Biochemist: The starting design is an 88-residue minibinder against the bacterial chemotaxis protein CheW.

Target: MVVSKTQVRQAGFFRLAGDLYALEVSHLQEVLEVGRLTPIPLAPPALLGMVNLRGRILPLFDLKGVLGLSRQPGAGGESAVVMRYGKQVLGLVVDEFMGLSPLQSLRPGGSGMYLGTVSFQGRSARVLNPEALMADIRGLLSSATDWSRSFE

Starting design: SDTVILVHLLAFFIKNFILALIGGNKELAETWKELIINEIENTDYEEDEDLKELVEIAKKVIDNPDDEEKLKEQEERYKEVFERWQAQ

Predicted complex (target, then binder):
Amino acid sequence: MVVSKTQVRQAGFFRLAGDLYALEVSHLQEVLEVGRLTPIPLAPPALLGMVNLRGRILPLFDLKGVLGLSRQPGAGGESAVVMRYGKQVLGLVVDEFMGLSPLQSLRPGGSGMYLGTVSFQGRSARVLNPEALMADIRGLLSSATDWSRSFE
Amino acid sequence: SDTVILVHLLAFFIKNFILALIGGNKELAETWKELIINEIENTDYEEDEDLKELVEIAKKVIDNPDDEEKLKEQEERYKEVFERWQAQ
Repeated sequence: MVVSKTQVRQAGFFRLAGDLYALEVSHLQEVLEVGRLTPIPLAPPALLGMVNLRGRILPLFDLKGVLGLSRQPGAGGESAVVMRYGKQVLGLVVDEFMGLSPLQSLRPGGSGMYLGTVSFQGRSARVLNPEALMADIRGLLSSATDWSRSFE
Repeated sequence: SDTVILVHLLAFFIKNFILALIGGNKELAETWKELIINEIENTDYEEDEDLKELVEIAKKVIDNPDDEEKLKEQEERYKEVFERWQAQ
């Protein structure tokens, strides 16, 4: 799925652990069905593996794990949001991708992980802060690659 | 900034490849080698000096897996790259 960047702000909406979340389309490259993964030994639990997307190898993260909503990775066959941030591309496994919808009446506030909330299908959805999400993923990887401990 | 995730992934793979070689675990080393090769072949690293150096380190370790002096040399080089990157 290819998303459009129009004057009306759009987001992809998805479900995580029973709640609704959103990512603005400027950071959403496409949605894919999670299939086979190349496992990564000793990876942090939220780093599920590597996936081949039309010749590009990208990391696939369990978004529930990244956000602290679950300690167990999702199974294959779930959807993943392919996130774009600058030149970086990574997959975020979600429980269910719900579709694209305008970001209307965004209510600012909440923790730094979220830009605010919007209504989607009669329910409240939390709009992810992409900068904060990337910082969390970087922190997870940095902890896994602790250089000083590994070479001492 | 644009390559921070890629730098961390490749560095993680290289670290564990070297550790597997030092530990004599050839099966694990082969797994890390495959991950490294896949990243090198599918990543455009020409614009990032740290990625380019990590790729060079990886290639030398892959080409010299039983050369203890070469592995030690690349281990030191790897530490310098990551320390330099973290200082930015």

How does it sit on CheW?

Structural biologist: Every structure and verdict on binding here comes from computation, not experiment. The binder's first helix supplies much of the interface. Its Ile5 nestles against CheW's Met134, Ile137 and Leu141, while its Phe12 and Phe13 meet the target loop running from Ile40 to Ala43. The second helix covers that loop too, and the fourth reaches CheW's Trp147.

Biochemist: What does T3Y do in the first trial?

Structural biologist: It scores far above the start. Thr3, in the binder's opening loop, only grazes CheW's Gln88, whereas tyrosine lies against the target's Lys87. The ring probably offers a broad surface for the lysine's hydrocarbon stem. This becomes the best design so far.

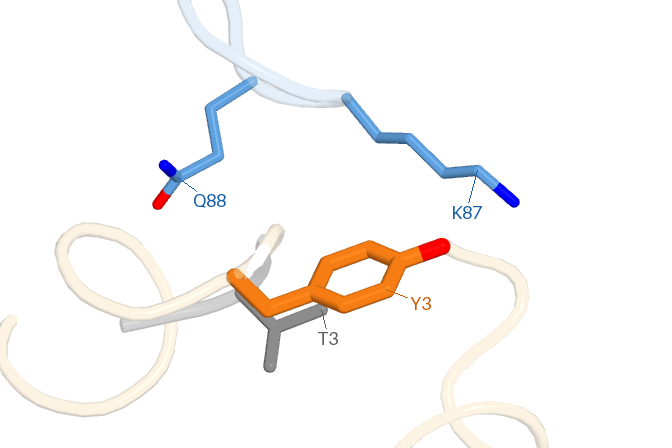
T3Y beside CheW's Lys87 and Gln88, with the old side chain gray, the new one orange and target residues blue. These views use one predicted model apiece and draw its polar contacts as dashes; the description keeps to bonds found in a majority of the models.

Biochemist: And L28W, in the second helix?

Structural biologist: That variant is expected to be a much weaker binder, so Leu28 stays. Leucine rests on CheW's Pro41, while tryptophan moves over to Leu42, and the binder's fourth helix loses contacts with the target's Ser142 and Asp146. The bulky ring may shift how the whole binder sits.

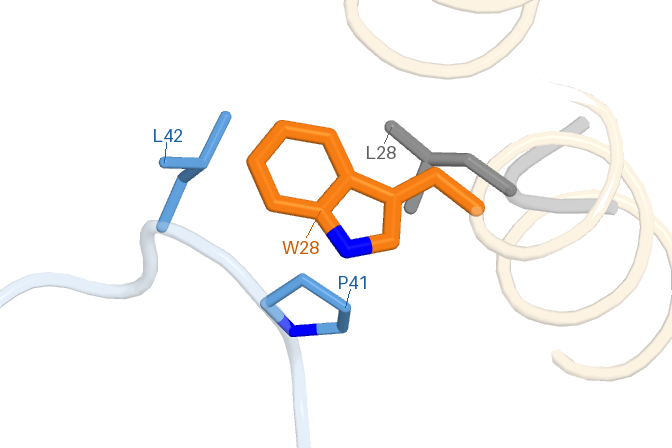
L28W with CheW's Pro41 and Leu42.

Biochemist: How does K15V fare in the first helix?

Structural biologist: It ranks worse. Lys15 stretches along CheW's Thr145 and Trp147 and hydrogen-bonds to the Thr145 backbone. Valine retains only the tryptophan contact, which suggests that lysine's reach and polar tip are useful here.

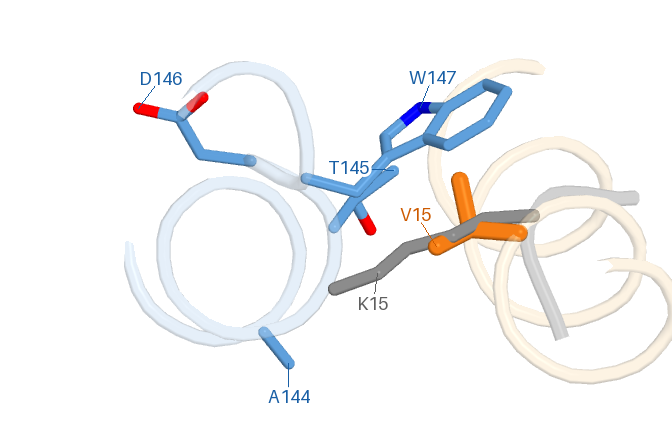
K15V near the CheW stretch from Ala144 to Trp147.

Biochemist: What about F12L, one turn earlier?

Structural biologist: It comes out behind in the prediction. Phe12 spans CheW's Ala43 and Ala144, but leucine reaches only Ala43, and other contacts along the binder's helix rearrange. Bridging these two target segments seems to take the larger ring.

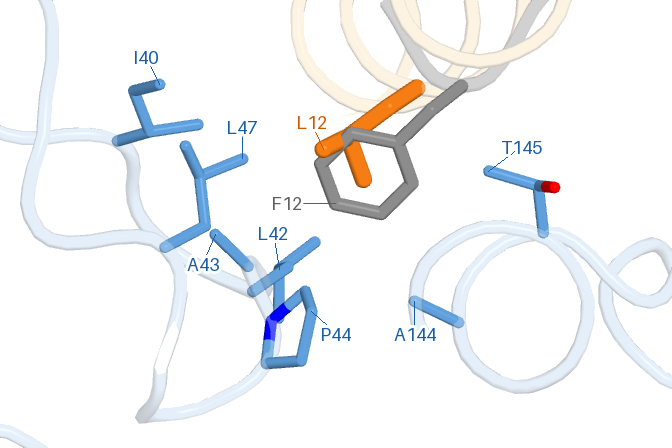
F12L among CheW residues including Ile40, Leu42, Ala43 and Ala144.

Biochemist: What happens with the pair L6F/E39R?

Structural biologist: Together they are predicted to be very damaging. In the first helix, Leu6 has a backbone hydrogen bond to CheW's Gln88, whereas phenylalanine simply leans on that residue. In the second, Glu39 skims the target's Met50 and Ile57, whereas arginine hydrogen-bonds to the Ile57 backbone. The binder's Phe82 also leaves CheW's Asp146. Neither mutation can be blamed alone, and both are dropped.

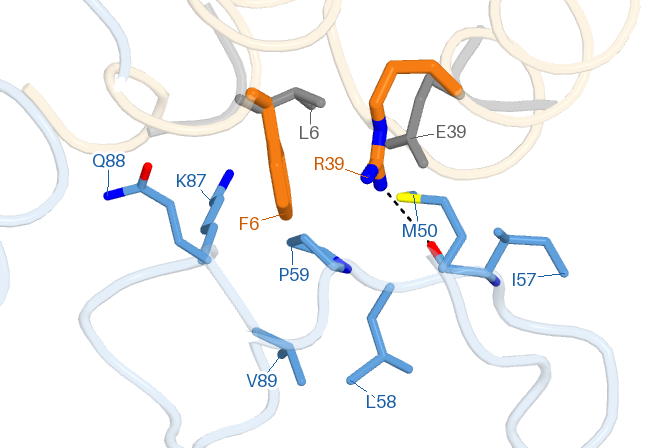
L6F/E39R with CheW residues including Met50, Ile57 and Gln88.

Biochemist: And F13Q, in the first helix?

Structural biologist: It scores far below the best design so far. Phe13 presses against CheW's Ile40, while glutamine finds no lasting partner. New hydrogen bonds appear elsewhere, but apparently cannot replace a nonpolar cover for that isoleucine.

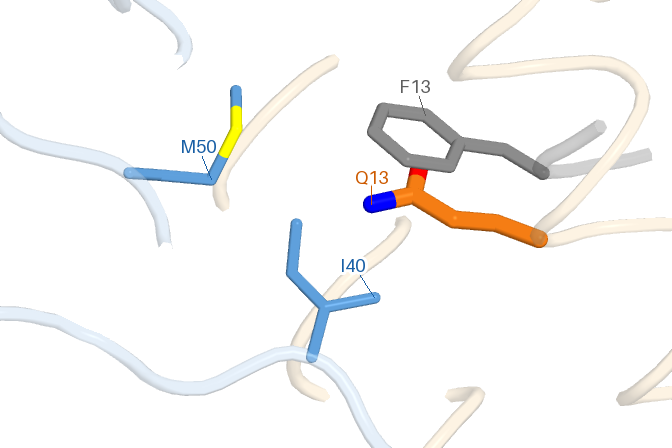
F13Q beside CheW's Ile40 and Met50.

Biochemist: What does H8L do on the same helix?

Structural biologist: It is predicted to be advantageous and is carried forward with T3Y. Leucine keeps histidine's contacts with CheW's Arg138, Leu141 and Ser142 and adds a backbone hydrogen bond to Thr145. The binder's Phe13 and Ile18 also gain contacts with the target's Met50 and Trp147, respectively. A nonpolar side chain plausibly settles better beside Leu141.

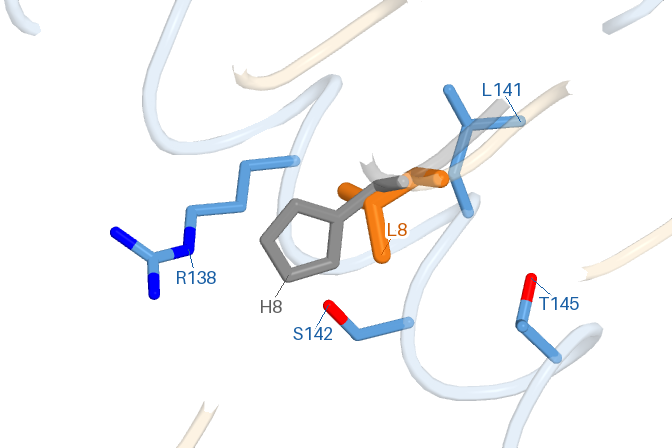
H8L with CheW's Arg138, Leu141, Ser142 and Thr145.

Biochemist: How about Y78R, in the fourth helix?

Structural biologist: That design is expected to be a weaker binder, so the mutation is set aside. Tyr78 touches CheW's Trp147 and hydrogen-bonds to the Thr145 backbone. Arginine can stack on tryptophan in principle, but here it holds no stable contact. The binder's Phe12 also loses the target's Ala43 and Ala144, which may add to the cost.

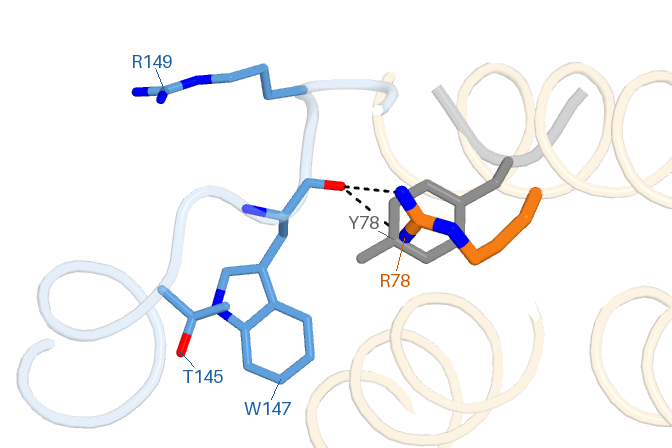
Y78R near CheW's Thr145, Trp147 and Arg149.

Biochemist: What comes of E39D?

Structural biologist: It ranks about level and is not kept. In the best design so far, Glu39 lies against CheW's Ile57, and the shorter aspartate loses that contact. An acidic side chain probably gains little from a nonpolar neighbor anyway.

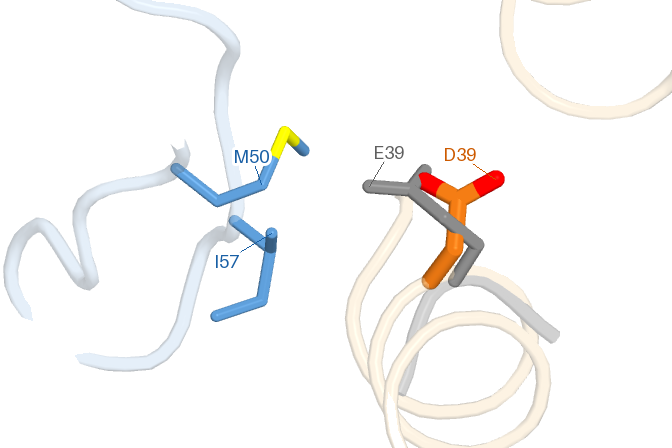
E39D beside CheW's Met50 and Ile57.

Biochemist: And L35V, one turn back along the second helix?

Structural biologist: The prediction puts it behind. Leu35 reaches CheW's Ile40, while valine merely brushes Pro39, and the binder's Phe12 loses Ile40 too. Valine may be too short, and its branching near the backbone is less suited to a helix.

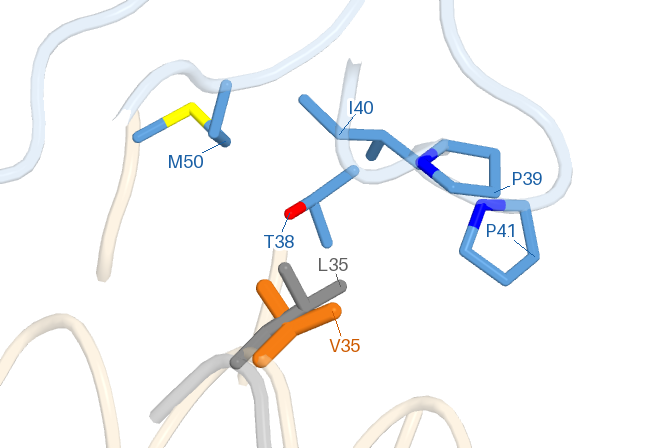
L35V with CheW's Met50 and the loop from Thr38 to Pro41.

Biochemist: How does F82L turn out in the fourth helix?

Structural biologist: It is predicted to be tolerated, without a gain, so Phe82 remains. The ring contacts CheW's Thr145 and Asp146, and leucine meets Trp147 instead. One contact with the target's tail seems to substitute for another.

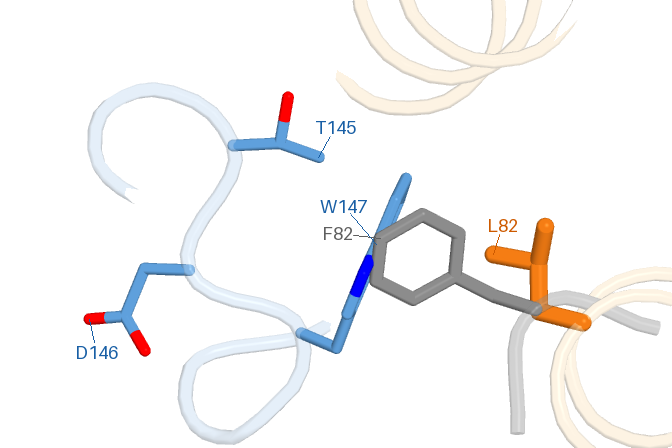
F82L near CheW's Thr145, Asp146 and Trp147.

Biochemist: What about E75A, also in that helix?

Structural biologist: It scores about the same and is not adopted. Glu75 touches and hydrogen-bonds to CheW's Trp147. Alanine instead meets the target's Phe151, as do the binder's Ile18, Leu19 and Ile22. That nonpolar cluster may offset the lost bond.

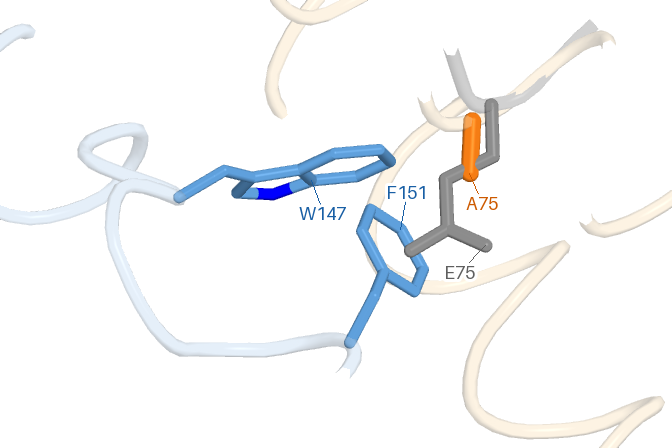
E75A with CheW's Trp147 and Phe151.

Biochemist: And L19N, back in the first helix?

Structural biologist: It comes out roughly even in the prediction, and Leu19 stays. Leucine rests against CheW's Trp147, while asparagine makes only a glancing contact with Phe151. The binder's Ile18 and Glu75 pick up that phenylalanine, so the target's tail may adjust enough to compensate.

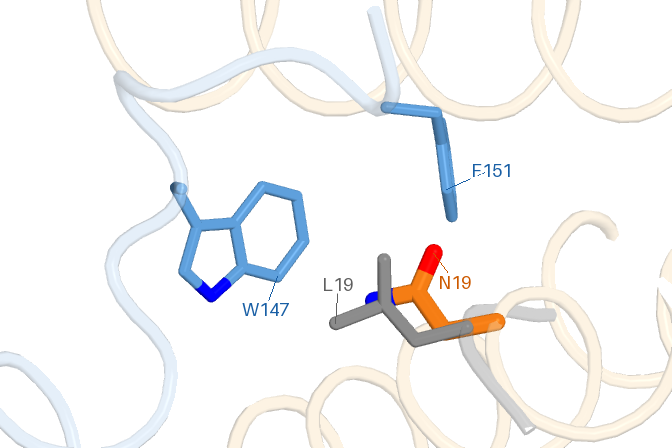
L19N beside CheW's Trp147 and Phe151.

Biochemist: What does E39Y give?

Structural biologist: It ranks better and joins T3Y and H8L. Tyrosine has even less contact with CheW's Ile57 than glutamate, so its own contacts don't explain the gain. Nearby, the binder's Asn42 forms a hydrogen bond to the target's Asn52 and a backbone-to-backbone bond with Ile57. These may outweigh two losses: the binder's Leu35 leaves CheW's Ile40, and the binder's Glu47 gives up a salt bridge to Lys87.

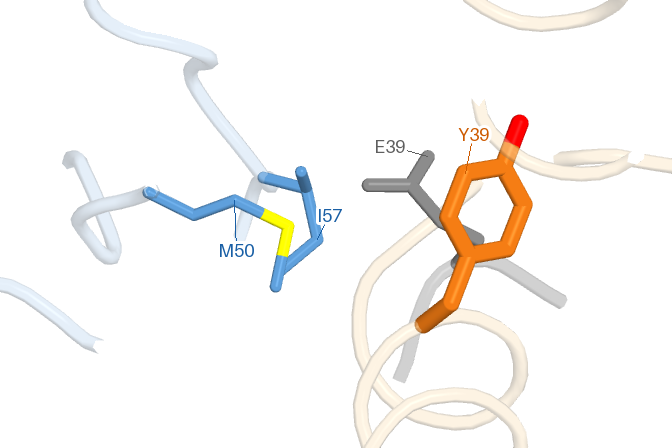
E39Y with CheW's Met50 and Ile57.

Biochemist: How does W32F do in the second helix?

Structural biologist: It ranks about the same, so Trp32 is retained. Tryptophan covers CheW's Ile40, Pro41 and Leu42, and phenylalanine only Pro41. The binder's Leu35 regains the target's Ile40, perhaps making up for the smaller ring.

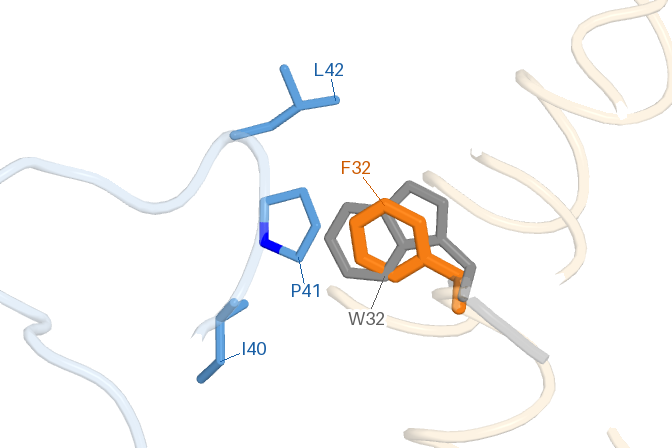
W32F near CheW's Ile40, Pro41 and Leu42.

Biochemist: And Y78A/W85V, both in the fourth helix?

Structural biologist: This variant is expected to be a stronger binder, and both mutations are kept. Ala78 still touches CheW's Trp147, though it lacks tyrosine's hydrogen bond to Thr145. Trp85 scarcely reaches the target's Arg138 and Ser142, whereas Val85 makes a backbone hydrogen bond to Arg138. Smaller side chains may let the helix settle closer, but the trial cannot separate their contributions.

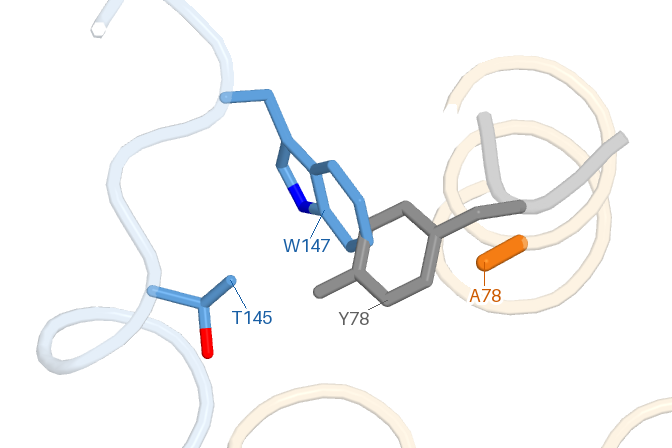
Y78A beside CheW's Thr145 and Trp147.

Biochemist: Which design is best overall?

Structural biologist: The one carrying T3Y/H8L/E39Y/Y78A/W85V. It scores far above the start, and its interface is predicted with confidence.

Final design: SDYVILVLLLAFFIKNFILALIGGNKELAETWKELIINYIENTDYEEDEDLKELVEIAKKVIDNPDDEEKLKEQEERAKEVFERVQAQ

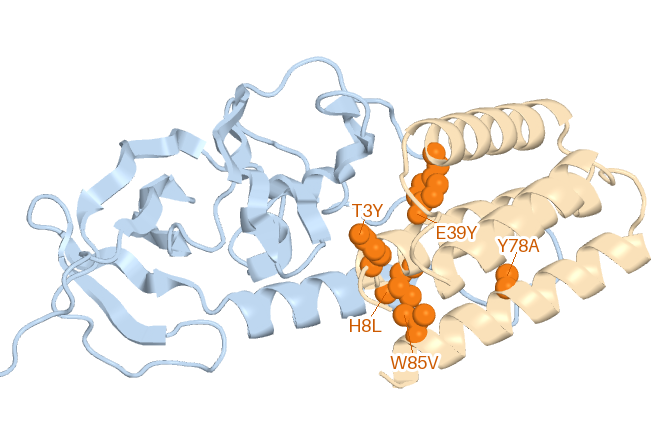
The whole final complex, with CheW pale blue, the binder pale orange and side chains that differ from the start as orange spheres.

Biochemist: So what does CheW want from a binder?

Structural biologist: The predictions favor a largely nonpolar first helix, with the binder's Ile5 and Leu8 against the target helix around Leu141, and aromatic rings at binder positions 12 and 13 on the target's Ile40 loop. They also favor leucines at binder positions 28 and 35 beside that loop. Around this core, they prefer the binder's Tyr3 against CheW's Lys87, a long hydrogen-bonding lysine at binder position 15, and tyrosine at 39, whose benefit looks indirect. Small residues at binder positions 78 and 85 are favored as a pair, while 19, 32, 75 and 82 each tolerate the one substitution tried.

In the binder, the predictions argue against shrinking positions 12, 15 or 35 and against arginine at 78. They weigh most heavily against a bulky tryptophan at 28, a polar glutamine at 13 and the combination L6F/E39R.